Engineer: The target is an archaeal nicotinamide-nucleotide adenylyltransferase: MKRSKPVSLFIGRFQPFHRGHLSALRWIAARSSKVIVAIGSADKGYEPENPFTSSERIRMVRGQLKDAGLLKKCLIAQVTDVNDNNRWVQHVDANVPKYDMAYSNNALVKRLMRKAGREVGAIPFFKRAVYDATKIRGRMRQGREWQARVPRKVLFVLKRMKAEERVRGL

The starting nanobody, numbered sequentially like the target, is: EVQLVESGGGLVQAGGSLGLSCSASGLNFEYSQMGWYRQAPGKQREFVARIFGDWFTEYADTVKGRFTISRDNAKNTVYLQMNSLKPEDTAVYYCSSRQGGGRTYWGQGTLVTVSS

The two are predicted to dock like this:
């Protein structure tokens, strides 16, 4: 019998969820039985580096998962910040189902997971110079084009909530 | 304010079945982790079951195969179906919720007594 594919954890802030995140998620999902999409810093919103609330980010991710045909394979979870790196993995584990493999673009997250003995996978490059949430937010501030960098359903949510106005006011 | 209200507890004979429910308000129910814990007299509260979304479930080894957690997002309600009950299942059963943070929200509890 074939071995079961792992349950994978994909954790990120998704501020906002962009095409790079979608490409990574498709790659992870193809190699997983299920994917837990964990929205980090879930207690943050209306800040320069975290302009979008967890509810807004859930709406972006859910809409795009549905459009991508991934909704039944993925679970969306929320994880708030903690001020203690020694407690961070335990905090994640309390807030998500059990997982076999962790994925993140964040070096600190990967290091903490490895230190706690969790298996950490590598995500291939998906145009990181273009698909960068910090650059997307910067373009929103400056009135530069950013819309092509996010998937269609994420774009819908960001326009409806007037994301540029929010980001400029922060 | 988060509120969790359990119901369905009572007296049942060993080998019997009982269904618990928990109505939730003041939270983003669909994306909340919902769960059940129990506390027998003189013991610490212990994990029974939890559910993420519609289908990600986890159980304590002591109840696996006998208990089933489920949820109805339209009714903001989580359920615990308990089958093949044993006297050691006697406890106050608490509904729980986590919203991604360090805080667990608790209901008032409902007593389940399983007689020999």

Analyst: Every structure and binding effect discussed here is a prediction, not a measurement.

Engineer: Is the G101H candidate a stronger binder than the starting design?

Analyst: No, it's predicted to be far weaker. The backbone of Gly101, in the binder's CDR3 loop, hydrogen-bonds to target Asn95. With histidine, no reliable binding arrangement emerges, so the loop may need glycine's small size or flexibility.

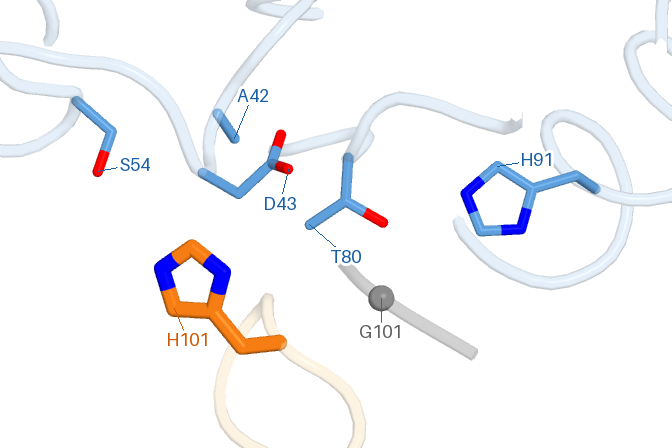
G101H near target Ala42, Asp43, Ser54, Thr80 and His91, with the old side chain gray, the new one orange and target residues blue. Here and below, any dashes link polar atoms that lie close in one sampled model; the description keeps to bonds found in a majority of the models.

Engineer: Would F56T bind better or worse?

Analyst: Much worse, by prediction. Phe56 in CDR2 rests against a largely nonpolar target patch of Val7, Lys34, Ile36, Leu75 and Pro97. Threonine leaves the binder's placement uncertain, probably because a short, polar side chain can't replace the ring's broad surface.

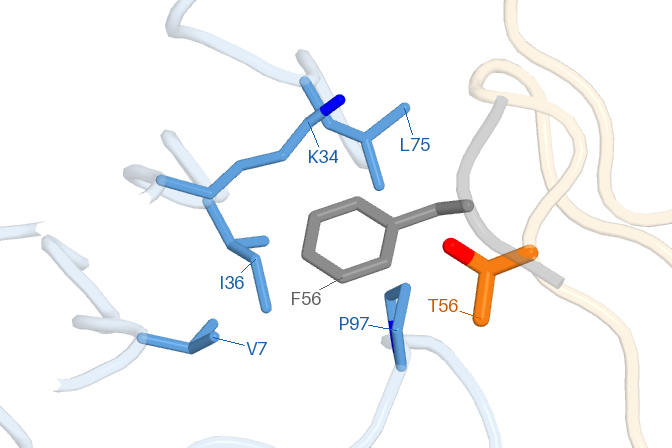
F56T beside target Val7, Lys34, Ile36, Leu75 and Pro97.

Engineer: What's the expected outcome of R98H?

Analyst: Binding is likely to be severely impaired. Histidine keeps the hydrogen bond that CDR3's Arg98 makes to target Asn95, but contacts elsewhere disappear: binder Gln33, Phe52 and Gly100 lose target Ala94, Leu75 and His91, respectively. Arginine may help seat the surrounding interface.

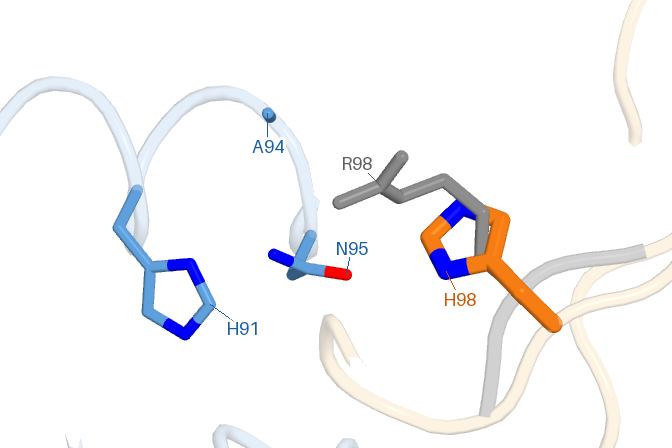
R98H with target His91, Ala94 and Asn95.

Engineer: True or false: G101P would favor binding.

Analyst: False; it's predicted to disfavor binding strongly, and the complex can't be modelled with confidence. Proline restricts the backbone and lacks an amide hydrogen, so it plausibly disturbs the loop shape that brings glycine to target Asn95.

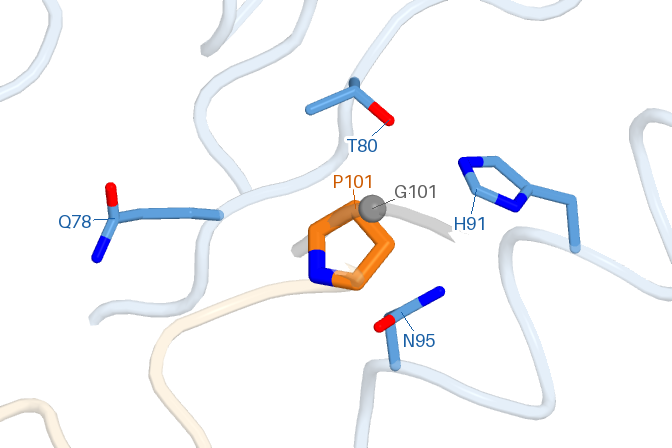
G101P with target Gln78, Thr80, His91 and Asn95.

Engineer: G101E and the starting design bind about equally. True or false?

Analyst: False; the candidate's computed binding is far worse. The backbone hydrogen bond to target Asn95 goes, and glutamate only grazes that residue, Thr80 and His91. Its charge finds no firm partner in return.

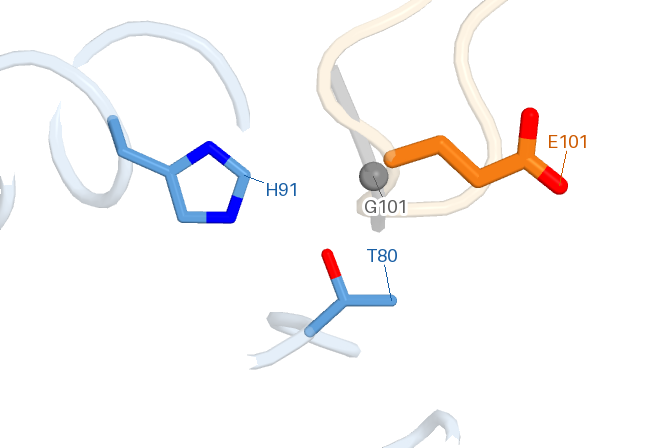
G101E beside target Thr80 and His91.

Engineer: I need a binder at least as good as the start. Does G101D clear that bar?

Analyst: No, it's expected to fall far short, with no dependable fit to replace glycine's bond to target Asn95. Histidine, proline and both acids all fare badly, which suggests a need for glycine itself more than a problem with charge.

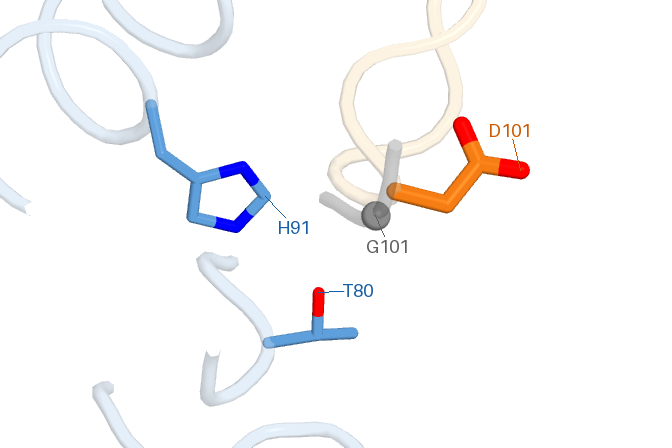
G101D beside target Thr80 and His91.

Engineer: Is R98S a stronger binder?

Analyst: No, it's modelled as weaker. Serine scarcely reaches target Asn95, arginine's hydrogen-bond partner. Binder Gln33 and Glu58 lose their bonds to the target backbone at Ala94 and Lys98, and binder Phe52 leaves target Leu75. Again, arginine seems to support contacts beyond its own.

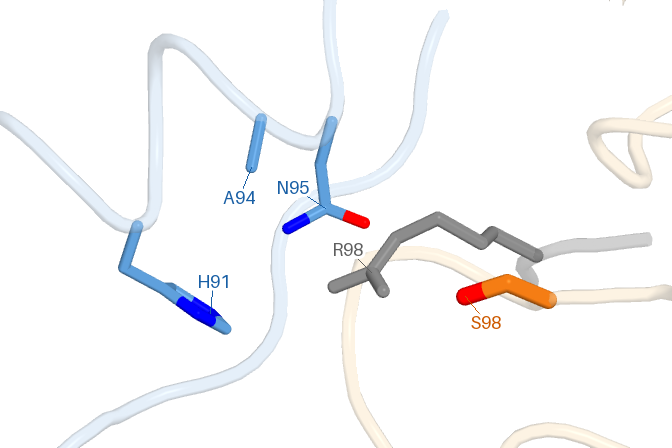
R98S with target His91, Ala94 and Asn95.

Engineer: Would F56Y bind better or worse?

Analyst: Better, in the prediction, so it becomes the working design. Tyrosine keeps target Pro97 but gives up Val7, Lys34, Ile36 and Leu75. It instead lies against target Lys98 and hydrogen-bonds to its backbone, while binder Glu58 loses its bond there. An aromatic ring with a polar tip apparently makes that trade worthwhile.

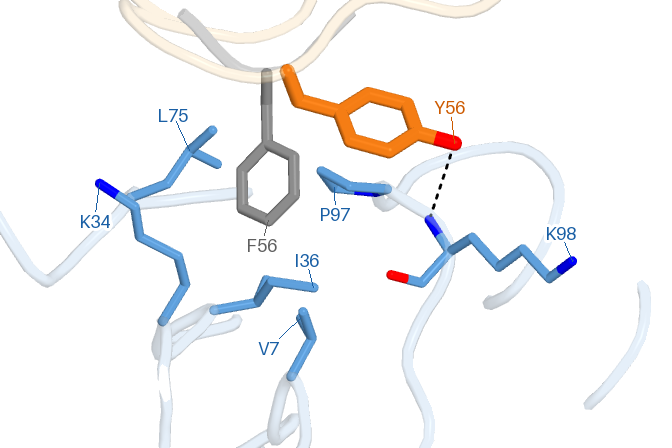
F56Y among target Val7, Lys34, Ile36, Leu75, Pro97 and Lys98.

Engineer: What should I expect from adding G100Y to the working design?

Analyst: Binding is likely to be greatly impaired. Gly100 in CDR3 hydrogen-bonds through its backbone to target Thr80 and Asn95, including directly to Thr80's main chain. Tyrosine yields no trustworthy complex; such a close approach probably leaves too little room for a ring.

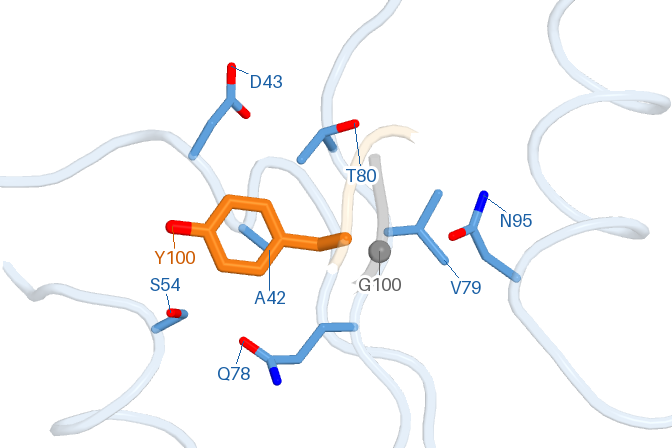
G100Y near target Gln78, Val79, Thr80 and Asn95.

Engineer: True or false: Y31F would favor binding.

Analyst: False; it's expected to disfavor it. Tyr31 in CDR1 sits against target Ile58 and Ile76, hydrogen-bonds to Arg62, and bonds through its backbone to Gln78. Phenylalanine touches both isoleucines and Arg62 but makes neither bond. Binder Glu30 gains a salt bridge to target Arg62, while binder Tyr56 loses its packing against target Lys98. The hydroxyl seems useful where this nonpolar patch meets a charged residue.

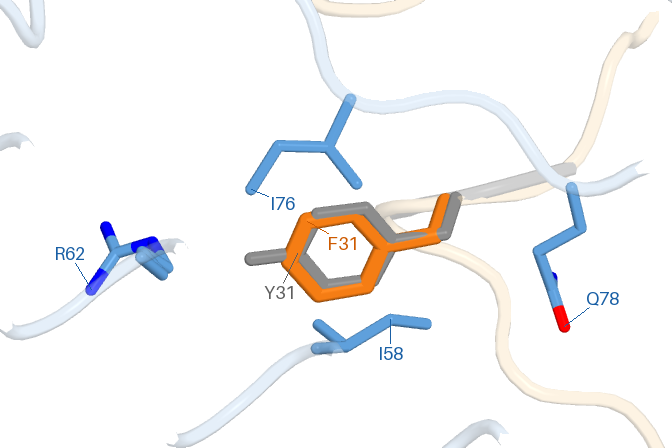
Y31F with target Ile58, Arg62, Ile76 and Gln78.

Engineer: F52L and the working design bind about equally. True or false?

Analyst: False; predicted binding is far worse. Phe52 in CDR2 nestles against target Leu75, Asn95, Val96 and Pro97. With leucine, the binder has no convincing placement. Hydrophobicity alone seems insufficient without the ring's size and flat shape.

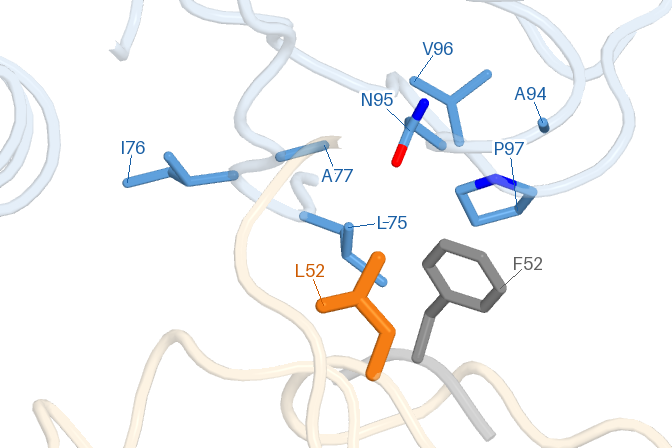
F52L among target Leu75, Asn95, Val96 and Pro97.

Engineer: Does G102P at least match the working design?

Analyst: Yes, it's predicted to surpass it, and it's carried forward with F56Y. Glycine at this CDR3 position only brushes target His91, and proline only brushes His91 and Thr80, though binder Arg98 gains packing against target Ala94. Proline's own contacts explain little; it may stiffen the loop in a useful shape.

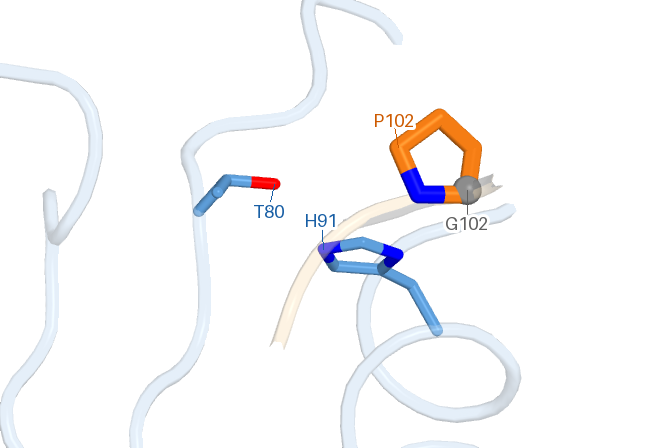
G102P beside target Thr80 and His91.

Engineer: Is the G53Y/Q99Y candidate a stronger binder?

Analyst: No, it's computed to be much weaker. Binder Gly53 skims target Leu75, and binder Gln99 skims target Gln78 and Asn95. The new Tyr53 meets target Ile58, and Tyr99 hydrogen-bonds to target Ser54. Binder Arg50 gains bonds to the target backbone, but binder Tyr31 trades target Arg62 and Ile76 for Ser55, and binder Trp55 loses target Lys34. The added bulk may shift the interface, though neither mutation can be blamed alone.

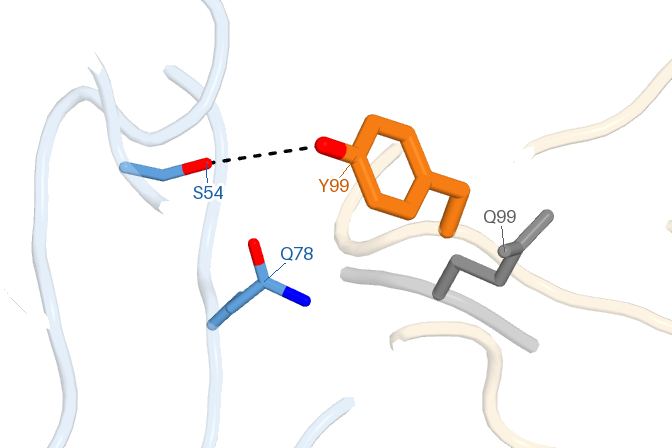
Q99Y with target Ser54 and Gln78.

Engineer: True or false: Y56W/R103S would favor binding.

Analyst: True, as modelled, and both mutations join the working design. Tyr56 by now packs only against target Pro97, whereas tryptophan also covers Val7, Lys34, Val35, Ile36 and Leu75. Binder Arg50 gains a bond to the backbone of target Val96. Binder Glu58 swaps its salt bridge with target Lys98 for a bond to that residue's backbone and contact with Pro97, while binder Gly100 loses its bond to target His91.

Neither arginine nor serine at binder position 103 contacts the target consistently. The larger ring is a plausible explanation, but the two mutations' effects aren't separated.

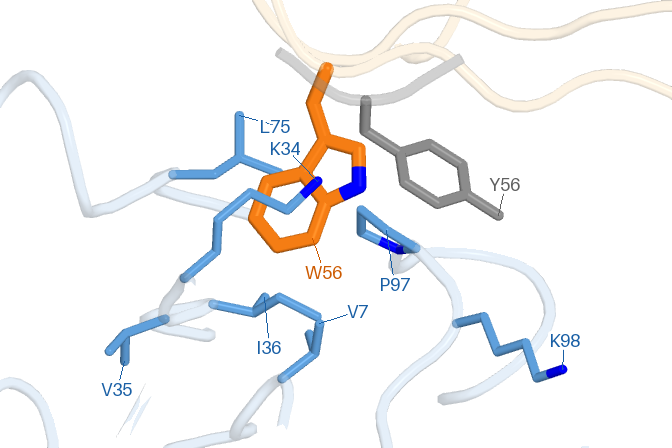
Y56W among target Val7, Lys34, Val35, Ile36, Leu75, Pro97 and Lys98.

Engineer: What's the expected outcome of E30D?

Analyst: Binding is likely comparable, and the working design keeps Glu30. This CDR1 glutamate has only a glancing contact with target Arg62, and the shorter aspartate has no lasting contact, so there seems little to lose.

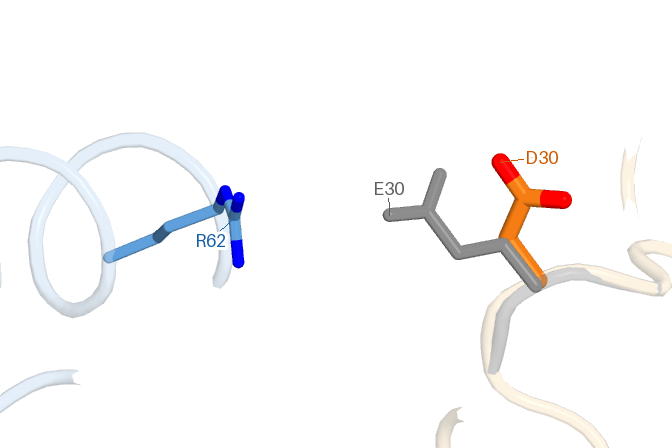
E30D near target Arg62.

Engineer: True or false: G100S would favor binding.

Analyst: False; it's predicted to weaken binding. Serine keeps glycine's backbone bonds to target Thr80 and Asn95 and adds packing against Gln78, so the contacts don't explain the loss. The loop may simply adopt this shape more easily with glycine.

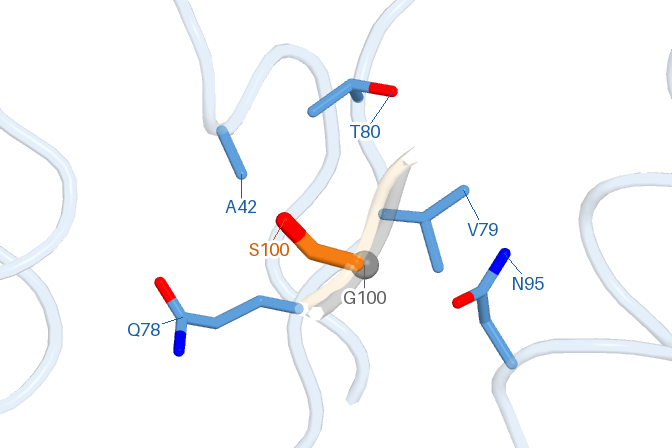
G100S near target Ala42, Gln78, Val79, Thr80 and Asn95.

Engineer: Which design comes out best overall?

Analyst: The one carrying F56W/G102P/R103S, which has a confidently modelled interface and is predicted to bind far better than the start: EVQLVESGGGLVQAGGSLGLSCSASGLNFEYSQMGWYRQAPGKQREFVARIFGDWWTEYADTVKGRFTISRDNAKNTVYLQMNSLKPEDTAVYYCSSRQGGPSTYWGQGTLVTVSS

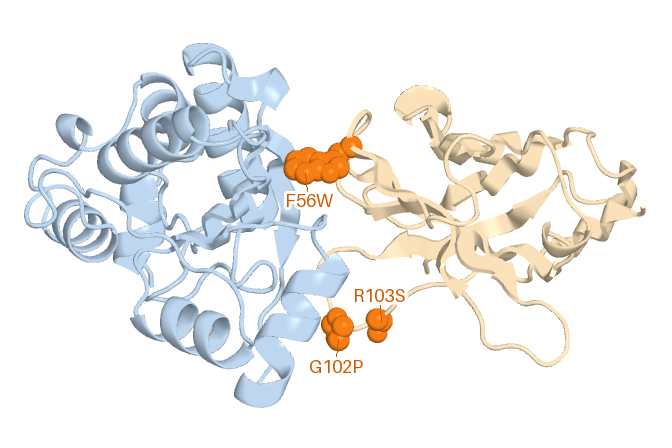
The whole final complex, with the target pale blue, the binder pale orange and the F56W/G102P/R103S side chains as orange spheres.

Engineer: What does this target want from a binder?

Analyst: The predictions favor an aromatic CDR2 over the target patch around Lys34, Leu75 and Pro97: Phe52, Trp55 and a large ring at 56, tryptophan in the best design. Binder Gln33, Arg50 and Glu58 add hydrogen bonds to the target backbone, and tyrosine is preferred to phenylalanine at binder position 31, beside target Ile58.

In CDR3, they favor Arg98 against target Ala94 and Asn95, glycines at 100 and 101 for backbone bonding around target Thr80 and Asn95, and proline at 102. They disfavor replacing either glycine, shortening Arg98, removing the rings at 52 or 56, or placing tyrosines at 53 and 99 together.